Scientist: The binder covers a helical stretch of a pentapeptide repeat-containing protein, plus neighboring loops and strands. It is an antibody Fv, with heavy (HC) and light (LC) chains each numbered sequentially.

Target: MNNDELRKILEAHKVWVDSMGEKGRKANLSGANLRGADLRGANLRGANLRGADLPDHTFVIMGEIYPITITNGEYLRAGCQHHSVEKWRKFSKEEIVDMDGRKALEFYPRLLDILDFYLGKGERPDWLDNTGQ

Starting binder: VH: QVQLVQSGAEVKKPGSSVKVSCKASGGISDSEAISWVRQAPGQGLEWMGRIFPFDGLPNYAQKFQGRVTITADKSTSTAYMELSSLRSEDTAVYYCARQVFDPTVPFGKPFIDVWGQGTAVTVSS VL: DIQMTQSPSSLSASVGDRVTITCRASQSINSYLSWYQQKPGKAPKLLIYAASSLQSGVPSRFSGSGSGTDFTLTITSLQPEDFATYYCQQYYGLVYTFGQGTKVEIK

Colleague: Every structure and outcome here is computed, with no experimental confirmation.

Scientist: What about HC Asp55 to Arg with LC Leu94 to Trp? Asp55 grazes target Lys93 and Val97; Leu94 rests against target Glu94, Glu95 and Asp98.

Colleague: That variant is inferior by the score. No reliable pose emerges, though added bulk could be responsible.

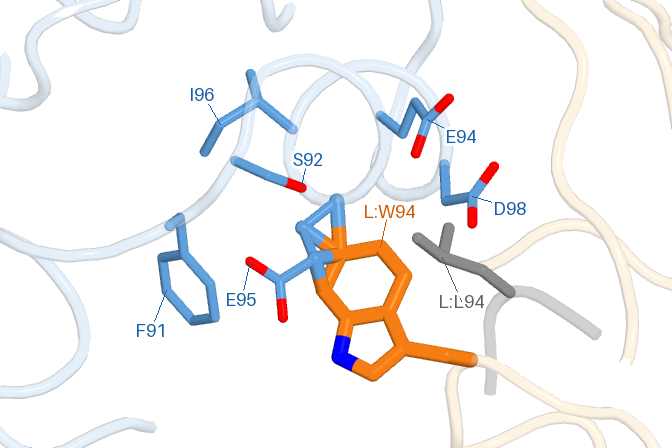
LC Leu94 to Trp near Glu94, Glu95 and Asp98, with the old side chain gray, the new orange and the target blue. In every panel, a dashed line is a polar contact in that particular model; the text counts only contacts that most of the models share.

Scientist: And HC Arg50 to Pro, HC Phe107 to Tyr and LC Tyr32 to Ile? On the target, Arg50 pairs with Asp98, Phe107 nestles among Tyr66, Trp88, Met99 and their neighbors, and Tyr32 brushes Cys80 and Gln81.

Colleague: Inferior, with an uncertain pose. Proline cannot form arginine's salt bridge, which may contribute.

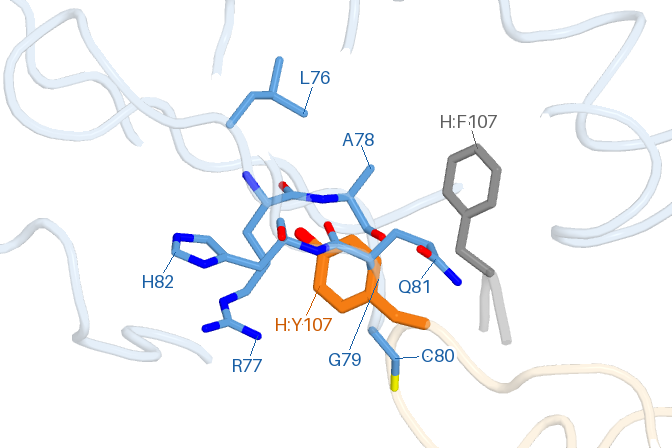
HC Phe107 to Tyr near target Ala78 and Gln81, overlaid on the earlier pose.

Scientist: Suppose those same HC positions change as Asp55 to Val and Phe107 to Met?

Colleague: Superior by the score, so both enter the baseline. Val55 packs against target Val97, Arg102 and Leu105, suggesting a small hydrophobic group suits this patch. Met107 fills part of phenylalanine's niche and keeps its backbone hydrogen bond to target Gln81. HC Leu57 gains contacts, while HC Asp30 loses its salt bridge. Neither substitution earns separate credit.

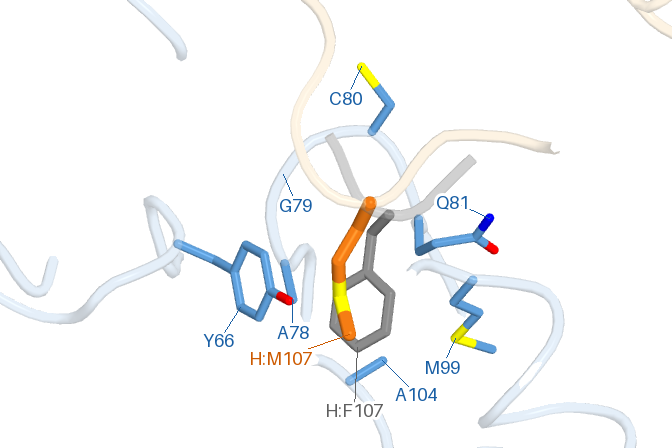
HC Phe107 to Met amid target Tyr66, Gln81 and Met99.

Scientist: HC Phe52 lies against target Val97 and Gly101, and HC Gly108 hydrogen-bonds to target Gln81 and Met99. How do Phe52 to Asn and Gly108 to Ile fare?

Colleague: The score rates them far inferior, and the pose is unresolved. Asparagine sacrifices hydrophobic surface, and isoleucine may strain the loop.

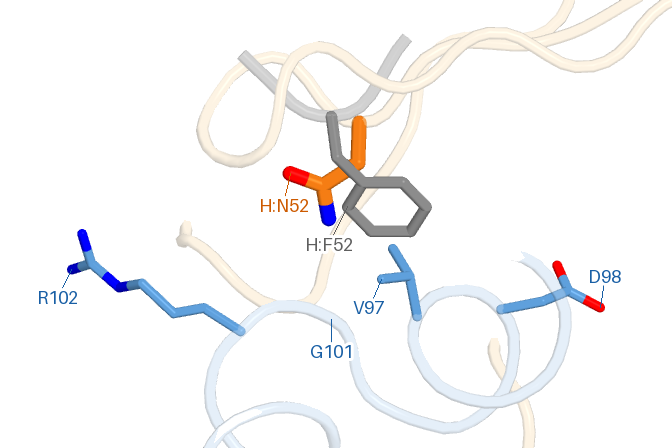
HC Phe52 to Asn beside target Val97 and Gly101.

Scientist: What if HC Phe52 to Asn accompanies HC Pro110 to Met? That proline touches target Asp98.

Colleague: Far inferior, without a dependable pose. Suspicion falls on the shared asparagine, but it never appears alone.

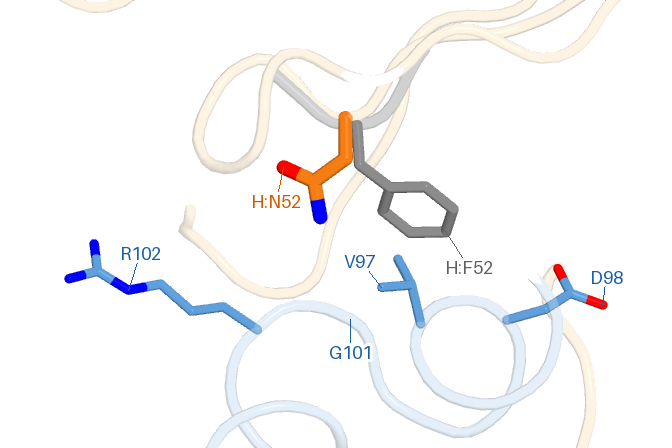
HC Phe52 to Asn near target Val97 and Gly101, overlaid on the earlier pose.

Scientist: HC Leu57 covers target Lys93, Glu94 and Val97. Consider Leu57 to Gly, with LC Leu94 to Ser at its acidic patch.

Colleague: This variant is far inferior to the baseline. Its placement is unclear, but shrinking both leucines plausibly removes packing against the helix.

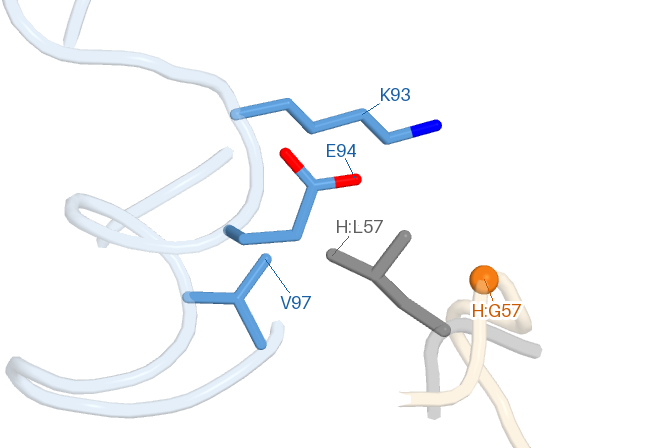
HC Leu57 to Gly by target Lys93, Glu94 and Val97.

Scientist: Then HC Leu57 to Phe, with HC Pro110 to Asp beside target Asp98?

Colleague: Far inferior by the score, with no trustworthy pose. The aspartates could repel, or the ring may fit poorly.

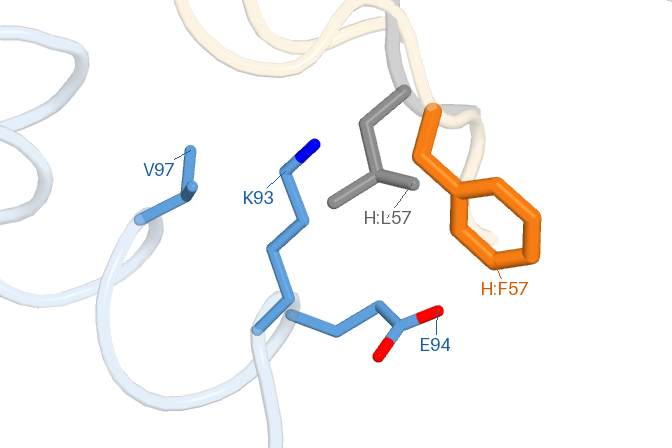
HC Leu57 to Phe near target Lys93, Glu94 and Val97, overlaid on the earlier pose.

Scientist: How about HC Phe52 to Ile, over target Val97, and LC Leu94 to Phe, against the acidic residues?

Colleague: The pair comes out far inferior, its pose undetermined. Both positions stay hydrophobic, so shape may matter.

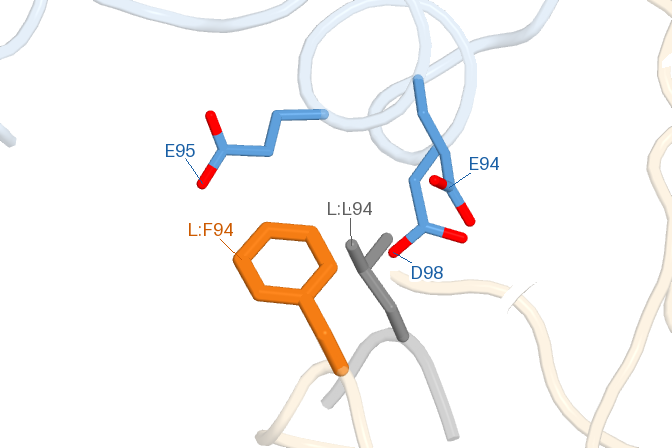
LC Leu94 to Phe beside target Glu94, Glu95 and Asp98.

Scientist: HC Met107 contacts target Tyr66, Ala78, Gln81, Met99 and Ala104. What follows from Met107 to Leu with LC Leu94 to Lys?

Colleague: A far inferior variant. Lysine looks complementary to that acidic patch, but without a credible pose, contacts cannot explain the result.

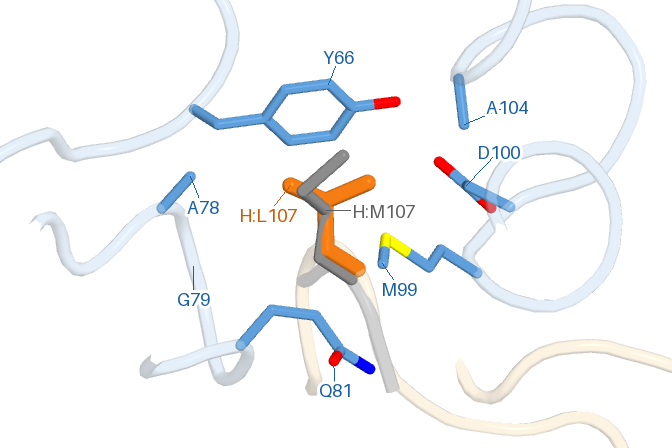
HC Met107 to Leu among target Tyr66, Gln81 and Met99.

Scientist: And HC Phe52 to Gly, at target Val97 and Gly101, with LC Tyr96 to Pro? The tyrosine skims target Asp98.

Colleague: By the score, far inferior, and no pose is convincing. Removing the ring may leave a gap, while proline could distort its loop.

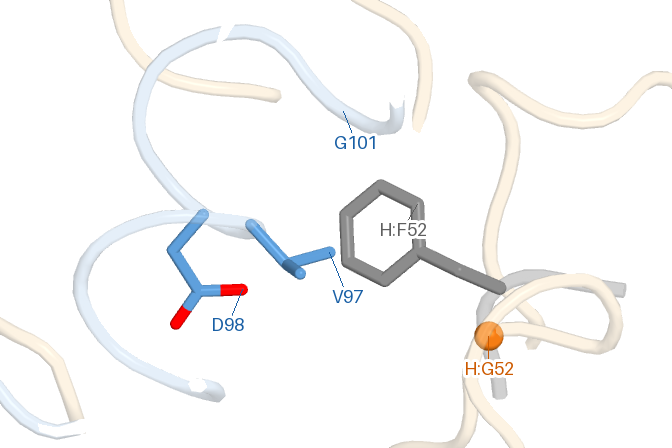
HC Phe52 to Gly near target Val97 and Gly101.

Scientist: Take HC Met107 to Gln, in its niche, and HC Pro110 to Ile, against target Asp98.

Colleague: They are about level with the baseline, which stays. Gln107 only brushes target Arg77, Cys80 and His82, while Ile110 keeps the Asp98 contact. New packing by HC Arg50 and Pro106 may compensate for leaving the niche.

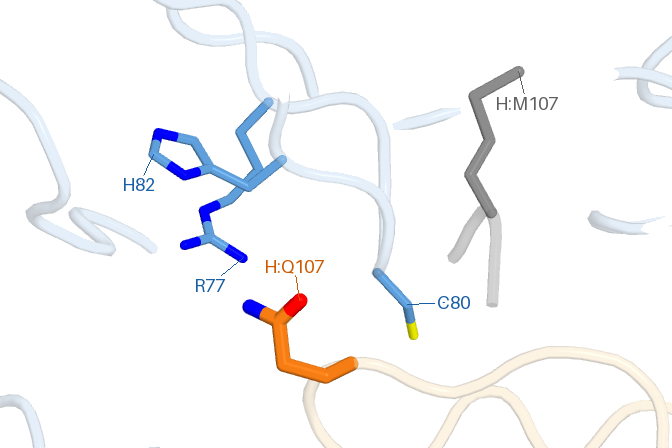
HC Met107 to Gln near target Arg77, Cys80 and His82, with the old binder overlaid on the new pose.

Scientist: What about HC Phe101 to Arg and HC Pro106 to Gln? Phe101 lies along target Asp98 to Asp100; Pro106 touches target Pro67 and Gly79 and bonds to the Cys80 backbone.

Colleague: The score finds this variant superior, and it becomes the baseline. Arg101 forms a salt bridge with target Asp100 and hydrogen-bonds to the backbone of Val97, Asp98 and Met99. Gln106 keeps the Cys80 bond and reaches the target's Ile65 backbone. Arginine suits the exposed carbonyls at a helix end, and together these gains probably outweigh HC Gly108's lost hydrogen bonds.

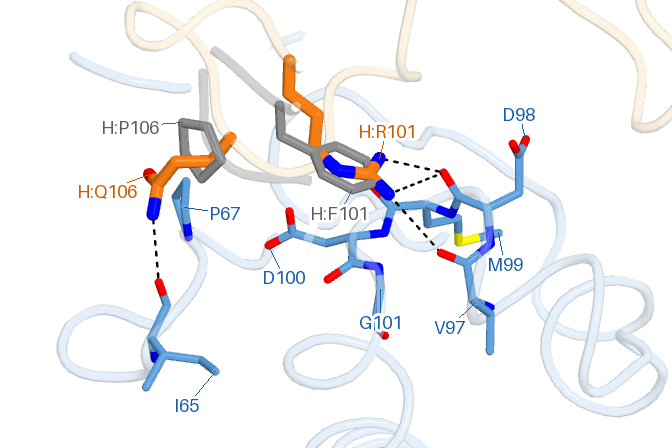
HC Phe101 to Arg and Pro106 to Gln, with target Ile65 and Val97 through Asp100.

Scientist: And HC Pro58 to Ala, HC Val105 to Lys and LC Tyr96 to His? Pro58 has no persistent contact, Val105 meets target Cys80, and Tyr96 grazes target Asp98.

Colleague: Superior by the score; all three join the baseline. Their own contacts hardly change and don't explain it. LC Tyr32 gains a hydrogen bond to target Gln81, and HC Met107 regains packing against target Ala104, so the effect may be indirect.

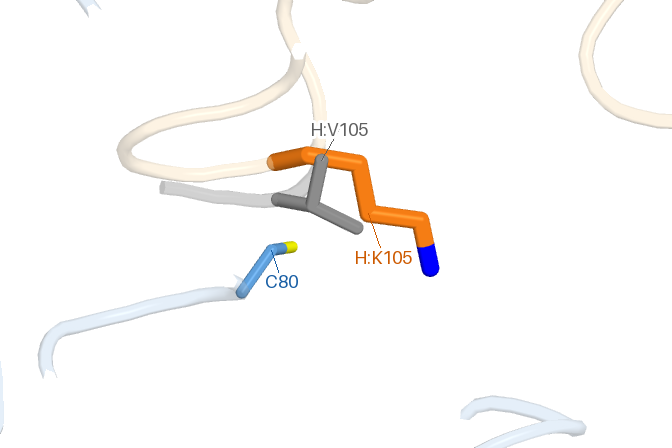
HC Val105 to Lys beside target Cys80.

Scientist: What of HC Phe54 to Leu with LC Asn30 to Gly? Phe54 leans on target Arg102, and Asn30 makes no lasting contact.

Colleague: The score is essentially unchanged, so the baseline stands. Leu54 hydrogen-bonds to Arg102 through its backbone, Gly30 remains uninvolved, and HC Phe52 loses contact with target Asp98. The ring at 54 seems dispensable.

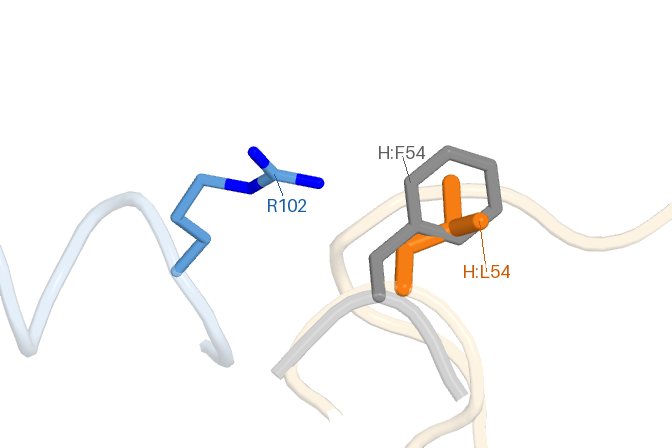
HC Phe54 to Leu beside target Arg102.

Scientist: Which design is best overall?

Colleague: The one carrying HC Val55, Ala58, Arg101, Lys105, Gln106 and Met107, plus LC His96. It is far superior to the start by the score, with a moderately confident predicted interface.

Final binder: VH: QVQLVQSGAEVKKPGSSVKVSCKASGGISDSEAISWVRQAPGQGLEWMGRIFPFVGLANYAQKFQGRVTITADKSTSTAYMELSSLRSEDTAVYYCARQVRDPTKQMGKPFIDVWGQGTAVTVSS VL: DIQMTQSPSSLSASVGDRVTITCRASQSINSYLSWYQQKPGKAPKLLIYAASSLQSGVPSRFSGSGSGTDFTLTITSLQPEDFATYYCQQYYGLVHTFGQGTKVEIK

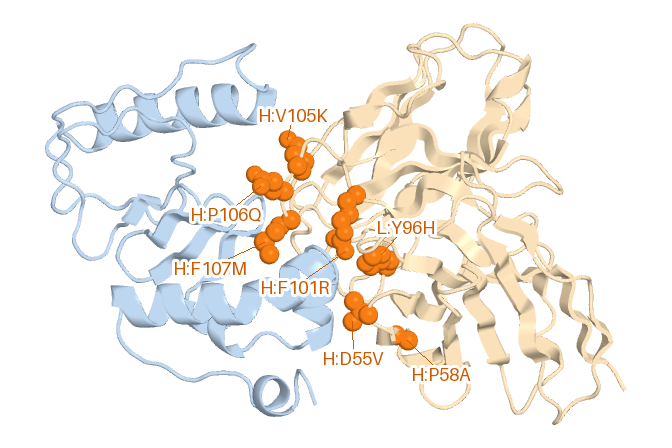
The final complex, target pale blue and binder pale orange, with changed side chains as orange spheres.

Scientist: So what does this target want?

Colleague: The predictions favor positive charges facing its aspartates: HC Arg50 and Lys109 at Asp98, and HC Arg101 at Asp100. HC Asp30 answers target Arg102. Around target Val97 they favor hydrophobic cover from HC Phe52, Val55 and Leu57, with LC Leu94 further along the helix. HC Gln106, HC Met107 and LC Tyr32 supply hydrogen bonds around target Ile65, Cys80 and Gln81, and the methionine adds packing, although a glutamine variant holds level.

Avoid replacing HC Phe52, HC Leu57 or LC Leu94, and be wary of an acid facing target Asp98. Every variant doing so is inferior, though each carries multiple substitutions, so individual blame remains an inference.